Antibody Fv variants against a DUF2007 domain-containing protein

The target is a DUF2007 domain-containing protein from Alphaproteobacteria. Its site is a largely hydrophobic patch of strands, bordered by helix and loop residues, several of them charged.

Target sequence: MALVCVETLFSPVEAEIARTRLEAAGIDALLFDAGIASLIGPGVSGIRLMVLAEDEASARRLLADPA

Starting antibody Fv: VH: EVQLVESGGGLVQPGGSLRLSCAASGFIFILFDMNWVRQAPGKGLEWVGEIRNVLLGYTTHYAESVKGRFTISRDDSKNSLYLQMNSLKTEDTAVYYCARTLHPNVRIKKSGLESGPWGQGTTVTVSS VL: DIVMTQTPLSLSVTPGQPASISCKSSQSLLSSFGRTLLNWVLQKPGQSPQRLIYEVSYRSSGVPDRFSGSGSGTDFTLKISRVEAEDVGVYYCMQSLEGLTFGQGTKLEIK

Modelled complex:
Amino acid sequence: MALVCVETLFSPVEAEIARTRLEAAGIDALLFDAGIASLIGPGVSGIRLMVLAEDEASARRLLADPA
Amino acid sequence: EVQLVESGGGLVQPGGSLRLSCAASGFIFILFDMNWVRQAPGKGLEWVGEIRNVLLGYTTHYAESVKGRFTISRDDSKNSLYLQMNSLKTEDTAVYYCARTLHPNVRIKKSGLESGPWGQGTTVTVSS
Amino acid sequence: DIVMTQTPLSLSVTPGQPASISCKSSQSLLSSFGRTLLNWVLQKPGQSPQRLIYEVSYRSSGVPDRFSGSGSGTDFTLKISRVEAEDVGVYYCMQSLEGLTFGQGTKLEIK
Repeated sequence: MALVCVETLFSPVEAEIARTRLEAAGIDALLFDAGIASLIGPGVSGIRLMVLAEDEASARRLLADPA
Repeated sequence: EVQLVESGGGLVQPGGSLRLSCAASGFIFILFDMNWVRQAPGKGLEWVGEIRNVLLGYTTHYAESVKGRFTISRDDSKNSLYLQMNSLKTEDTAVYYCARTLHPNVRIKKSGLESGPWGQGTTVTVSS
Repeated sequence: DIVMTQTPLSLSVTPGQPASISCKSSQSLLSSFGRTLLNWVLQKPGQSPQRLIYEVSYRSSGVPDRFSGSGSGTDFTLKISRVEAEDVGVYYCMQSLEGLTFGQGTKLEIK
């Protein structure tokens, strides 16, 4: 079982909306702020929307749908 | 239901070794950082160390009192957390609990998942 | 390391009276998603710890509303509006920003 990034977002509000859309469709999702490992600081590297690898295709299809 | 079950405790002599296990169920284990916490008889709760999830490269951090003697590992395929304890001292006598945490840079649907639920613990006694 | 300081370390309370426990952290507990990672844990006699309050003020499932948490910055408070016999035990504040660090504990007893 592994985690994959399906989208990188730079607005915390937009990131939470995307995470919530996936969860509403029954896809477990998380947000990861990779900026803690960056010399530039939090938020500049973006917020990664992560899902289980088995859900990648379903997540990408949902996120491609204009809401 | 979310459960954490510790096992592997026992009586061991100073300088000995012991391996503790924590079996997790009822949640998606790979999303969480995992921790060991201990409580010596009549004392408060003391953090032992952590192992981070796959997103943070399974990095480990330890309390100063156990560095170099204890090793934390996890097996995400078995939903299991381990504590290898070497060079045991009488001060290591305690009930050992595992605990999950969500890394501060990670956000999931649920809130309030830190430090709970707690299992029954497993008792380690280090004495001659 | 983040140091958590609890006061008082012991309370003896007449049933029905309020109780208040203070917790101070050596630094801010604010995370990158705007969460303040201050928790309260209760350990009843002979039991494992149980979660009581998370993110300063949110009660965990099944926790009575006589328990309330408050605070900001580095100063936090747990209040019990009317202490009952079942509330006896040791209360710990705990930060979860960097590892897990506990206060010394506050033992609550009934007078």

Numbering is sequential along each chain and follows no antibody scheme. In the starting design, heavy-chain CDR-H1 and CDR-H2 cover target L3, L30 and F32. CDR-H3 runs alongside target L30 to D33 and reaches the helix residues E16, R19 and E23, while light-chain CDR-L1 meets target L31, D33 and I47. All structures and outcomes here are computed predictions, and nothing has been measured in a laboratory.

Trial 1. Heavy-chain R107K ranks higher than the start and becomes the working design. The CDR-H3 arginine forms a salt bridge with target E16 and a backbone hydrogen bond with target L31, but lies near the positive target R19. Lysine keeps both bonds, gives up the packing against L31 and avoids the close approach to R19. Heavy-chain K109 also gains a salt bridge with target E23, so a better arrangement of charges may explain the gain.

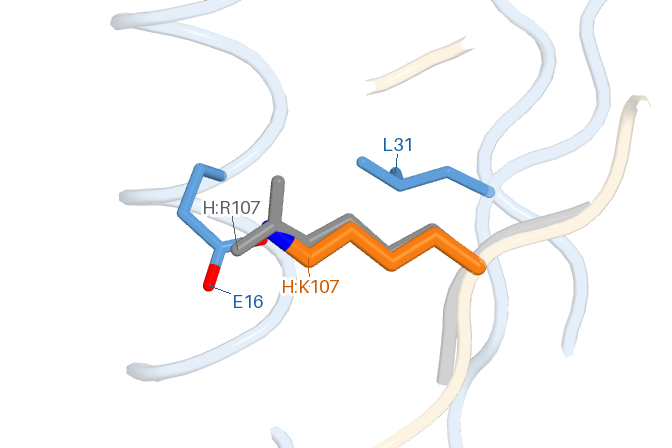
Heavy-chain R107K, with the old side chain in gray, the new one in orange, and target E16 and L31 in blue. Throughout, dashed lines are the polar contacts of just the one model drawn; the description keeps to bonds found in a majority of the models.

Trial 2. Light-chain S32P ranks far lower than the working design and is dropped. The CDR-L1 serine only grazes target D33, and proline makes no lasting contact. So small a loss hardly explains the result; the rigid proline may distort the loop that presents the neighboring light-chain F33.

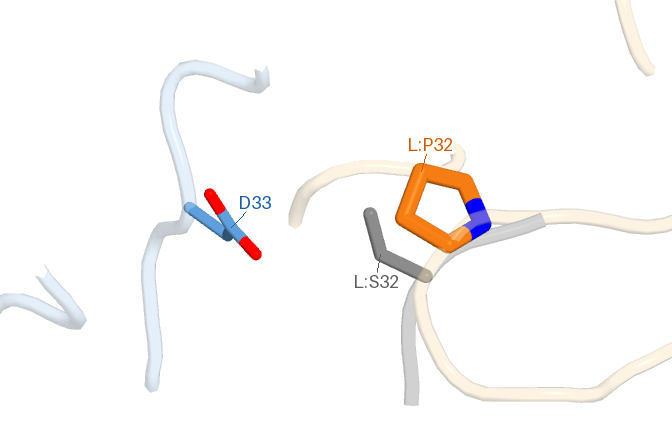
Light-chain S32P, shown with target D33.

Trial 3. With heavy-chain L31I the design ranks higher, and the edit is kept. Both side chains at this CDR-H1 position rest against target L3 and L30. The unchanged contacts offer no explanation, although isoleucine, which branches closer to the backbone, may fit these leucines more snugly.

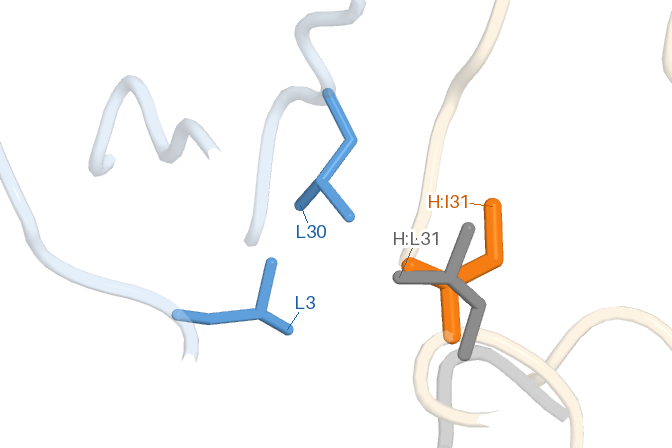
Heavy-chain L31I beside target L3 and L30.

Trial 4. Heavy-chain N105F ranks far lower and is discarded. The CDR-H3 asparagine lies against target F32 and D33 and hydrogen-bonds to the D33 backbone. With phenylalanine, the complex has no reliably predicted arrangement. A bulky, nonpolar ring probably disrupts this close approach to the target backbone.

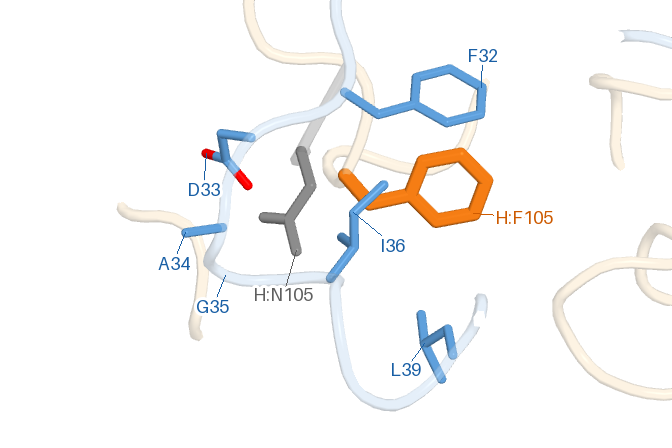
Heavy-chain N105F with target F32 through I36, and L39.

Trial 5. Heavy-chain I30L leaves the ranking about the same, so isoleucine stays. In CDR-H1 it touches target M1, A2 and L3, whereas leucine reaches only M1 and L3. The contact with A2 appears dispensable when a similar hydrophobic side chain covers the target's N-terminus.

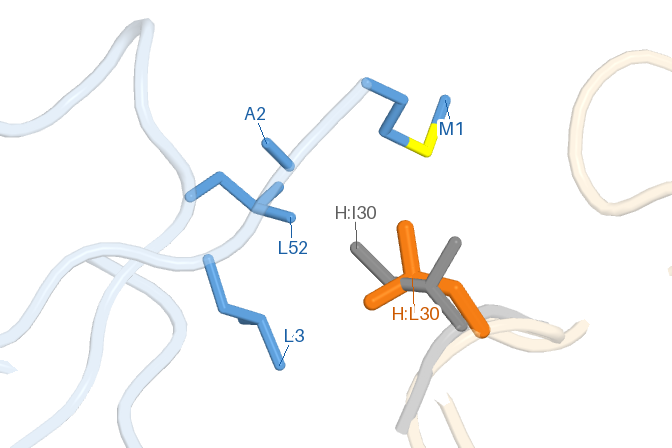
Heavy-chain I30L near target M1, A2, L3 and L52.

Trial 6. The light-chain S31M variant ranks far lower and is set aside. This CDR-L1 serine has no persistent target contact, and methionine just brushes target I36. Heavy-chain N105 and K107 gain packing against target I36 and L31, respectively, but the salt bridges from heavy-chain K107 and K109 to target E16 and E23 disappear. The larger side chain may shift how CDR-H3 sits on the target.

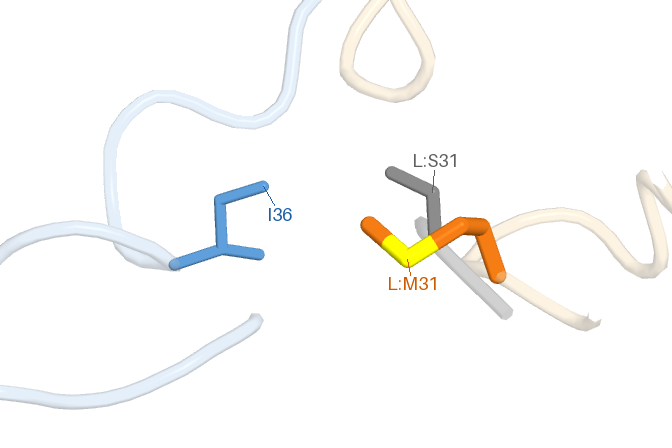
Light-chain S31M, shown with target I36.

Trial 7. Heavy-chain V106M ranks higher and joins the working design. Valine at this CDR-H3 position contacts target L30 alone, while methionine spans L30 and F32, and heavy-chain N105 gives up its own contact with F32. The longer, flexible side chain probably covers the hydrophobic strand surface more fully.

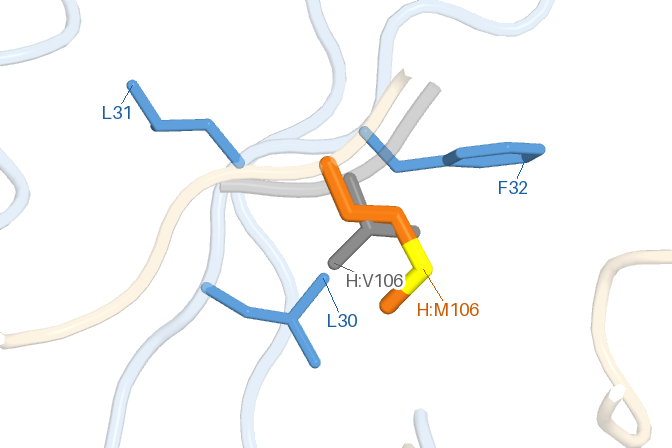
Heavy-chain V106M alongside target L30, L31 and F32.

Trial 8. Heavy-chain R52Q ranks about level with the working design and is not adopted. Neither residue at this CDR-H2 position holds a contact with the target, which is consistent with the loss of charge mattering little.

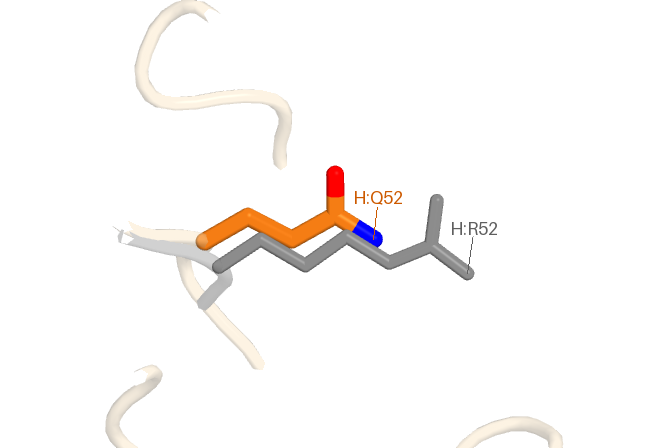
Heavy-chain R52Q, with no target residue near enough to draw.

Trial 9. Heavy-chain N105F, now made next to heavy-chain M106, again ranks far lower and is rejected. Asparagine still lies against target D33 and shares a backbone hydrogen bond with it, while the variant cannot be placed with confidence. Since asparagine no longer touches target F32, the repeat suggests that the fit around D33 is what phenylalanine disturbs.

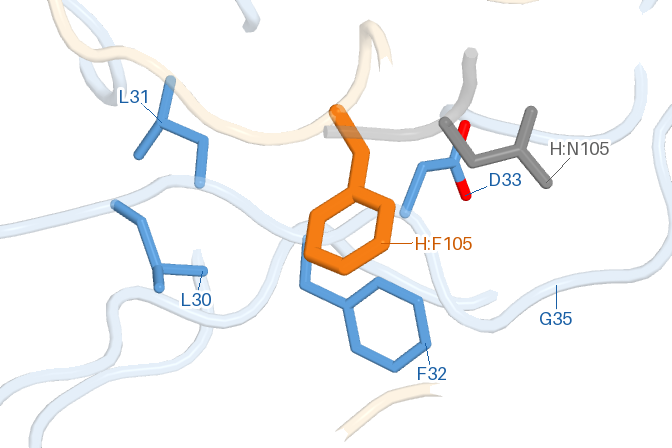
Heavy-chain N105F laid onto the earlier design's pose, with target L30 through D33, and G35.

Trial 10. Reversing a charge with heavy-chain K109E leaves the rank essentially unchanged, and lysine is retained. In the working design this CDR-H3 lysine now rests against target E23 without a salt bridge. Glutamate keeps that contact and pairs with target R19, but brings its negative charge close to E23. Attraction and repulsion may cancel, and a new contact between heavy-chain N105 and target I36 brings no evident benefit.

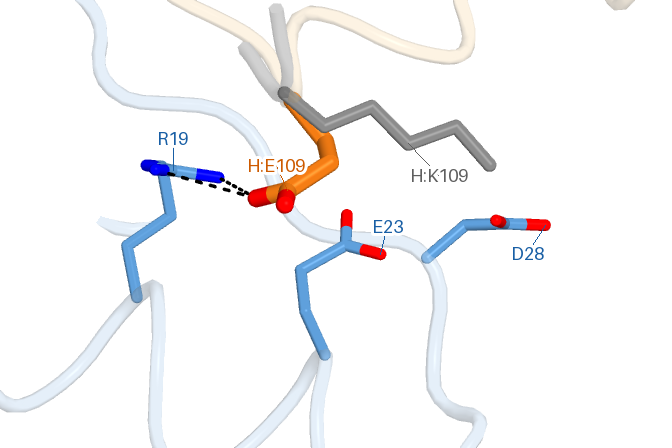
Heavy-chain K109E among target R19, E23 and D28.

Trial 11. Heavy-chain I28P ranks lower and is not carried forward. The CDR-H1 isoleucine sits against target D28 and L52, whereas proline loses L52 and only skims D28. Reduced hydrophobic contact is a likely cause, possibly compounded by proline's constraint on the backbone.

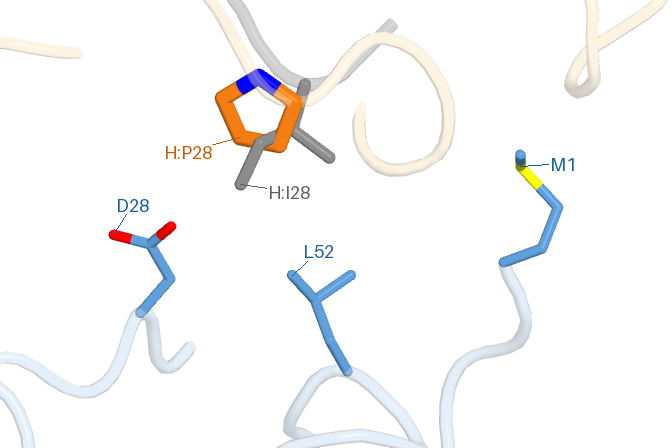
Heavy-chain I28P with target M1, D28 and L52.

Trial 12. Repeated in the current working design, heavy-chain I30L again ranks about the same and is left out. As before, leucine keeps target M1 and L3 and loses A2, so the tolerance persists with heavy-chain M106 in place.

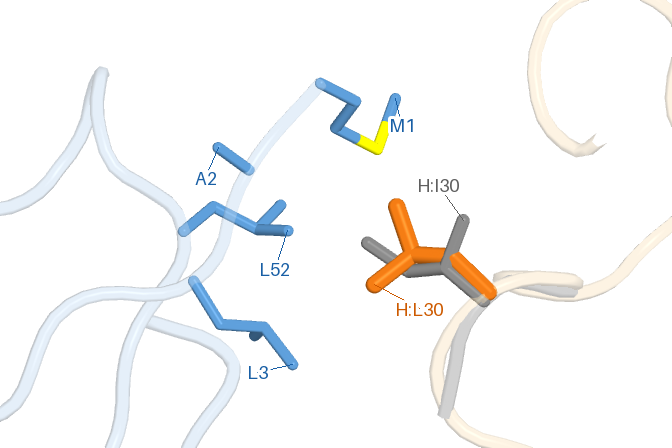
Heavy-chain I30L, shown with target M1, A2, L3 and L52.

Trial 13. With heavy-chain K109P the design ranks lower, so lysine remains. Proline keeps the contact with target E23 and adds R19, and light-chain S32 settles against target D33. These added contacts do not account for the decline. Because glutamate is tolerated here, backbone restriction in CDR-H3 is a likelier cause than loss of the positive charge.

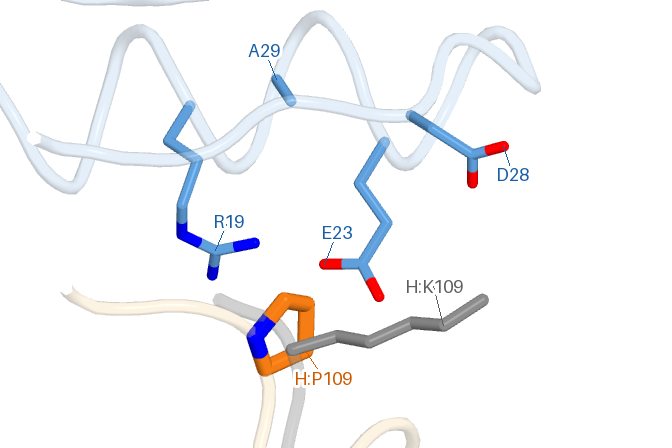
Heavy-chain K109P near target R19, E23, D28 and A29.

Trial 14. Light-chain F33E ranks far lower and is dropped. The CDR-L1 phenylalanine lies across target L31, D33 and I47, and the glutamate variant yields no dependable model of the complex. The edit probably costs hydrophobic packing on L31 and I47 while also putting a negative charge next to the acidic D33.

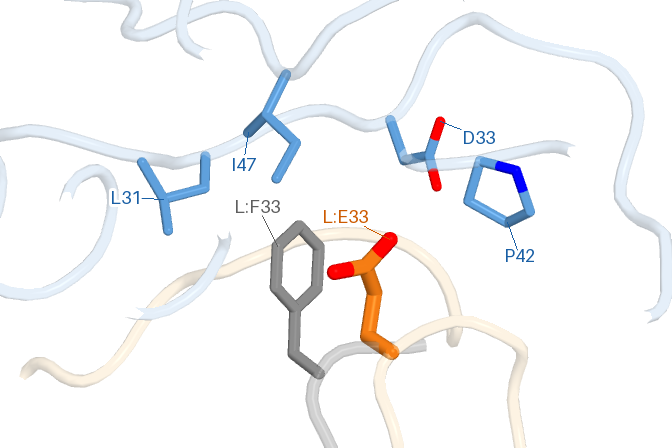
Light-chain F33E laid onto the earlier design's pose, with target L31, D33, P42 and I47.

Trial 15. Heavy-chain L55V makes no appreciable difference to the rank, and leucine stays. Both CDR-H2 side chains contact target L3, F32 and M50, so the smaller one appears sufficient. Contacts also form between heavy-chain I30 and target L52, heavy-chain N105 and target F32, and light-chain S32 and target D33, without lifting the design.

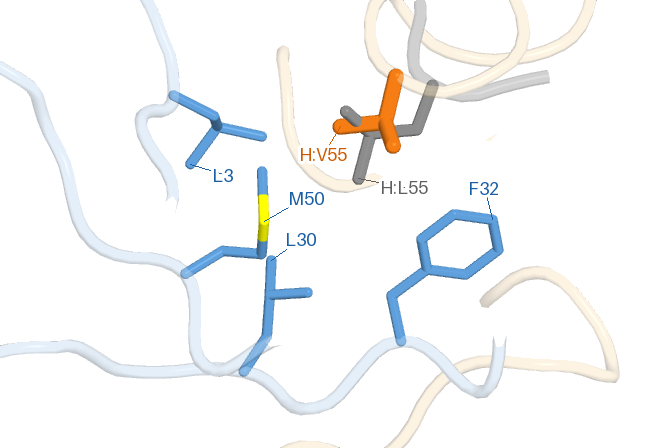
Heavy-chain L55V beside target L3, L30, F32 and M50.

Trial 16. Heavy-chain K109Y ranks far lower and is not kept. Lysine touches target E23, and tyrosine touches both R19 and E23, so the contacts alone do not explain the drop. The bulky ring may fit poorly between these charged helix residues, where flexible lysine and glutamate are both accommodated.

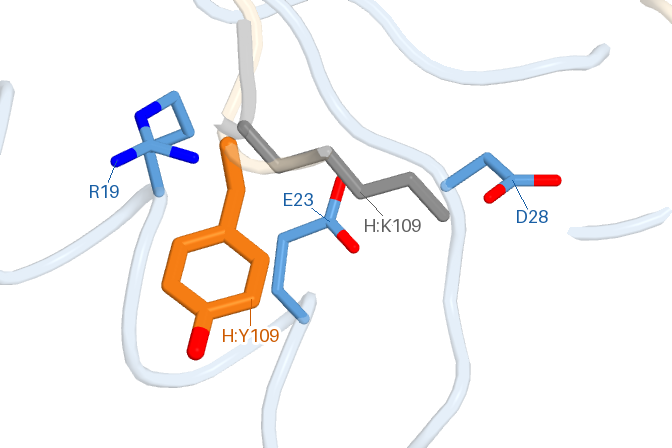
Heavy-chain K109Y with target R19, E23 and D28.

The best design overall carries heavy-chain L31I + V106M + R107K and an unchanged light chain. It ranks far higher than the start, and its interface is predicted with confidence.

Final design: VH: EVQLVESGGGLVQPGGSLRLSCAASGFIFIIFDMNWVRQAPGKGLEWVGEIRNVLLGYTTHYAESVKGRFTISRDDSKNSLYLQMNSLKTEDTAVYYCARTLHPNMKIKKSGLESGPWGQGTTVTVSS VL: DIVMTQTPLSLSVTPGQPASISCKSSQSLLSSFGRTLLNWVLQKPGQSPQRLIYEVSYRSSGVPDRFSGSGSGTDFTLKISRVEAEDVGVYYCMQSLEGLTFGQGTKLEIK

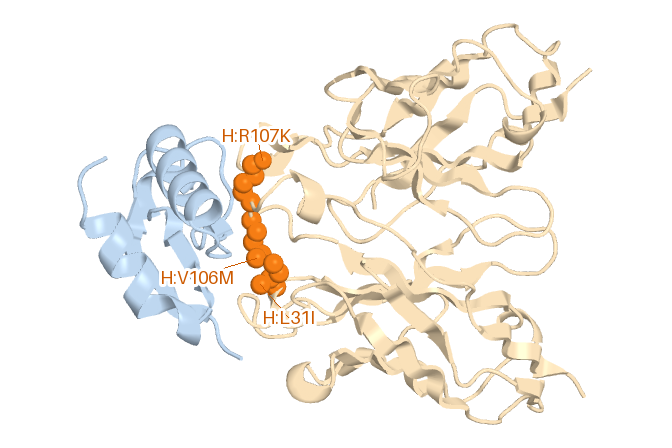
The whole final complex, with the target in pale blue, the binder in pale orange and the side chains of heavy-chain L31I + V106M + R107K as orange spheres.

The predictions favor a binder that covers the target's strands with hydrophobic side chains. Isoleucine is preferred to leucine at heavy-chain 31, against target L3 and L30, and methionine to valine at heavy-chain 106, across target L30 and F32. Heavy-chain I28 reaches target L52, and light-chain F33 lays an aromatic ring on target L31 and I47. Heavy-chain 30 accepts isoleucine or leucine, and heavy-chain 55 leucine or valine. Heavy-chain L56 and I108 also cover the patch but are untested.

Along the target backbone, the favored CDR-H3 has a compact asparagine at heavy-chain 105 and lysine at 107, with backbone hydrogen bonds to target D33 and L31, respectively. The lysine's salt bridge to target E16 is absent from the final model, so avoiding target R19 may matter more. Heavy-chain 109, facing the mixed charges of the helix, accepts a flexible side chain of either charge.

The predictions disfavor aromatic bulk at heavy-chain 105 and 109, proline at heavy-chain 28 and 109 or light-chain 32, and glutamate at light-chain 33. They also favor keeping the small serines at light-chain 31 and 32, which scarcely meet the target yet rank far above the replacements tried.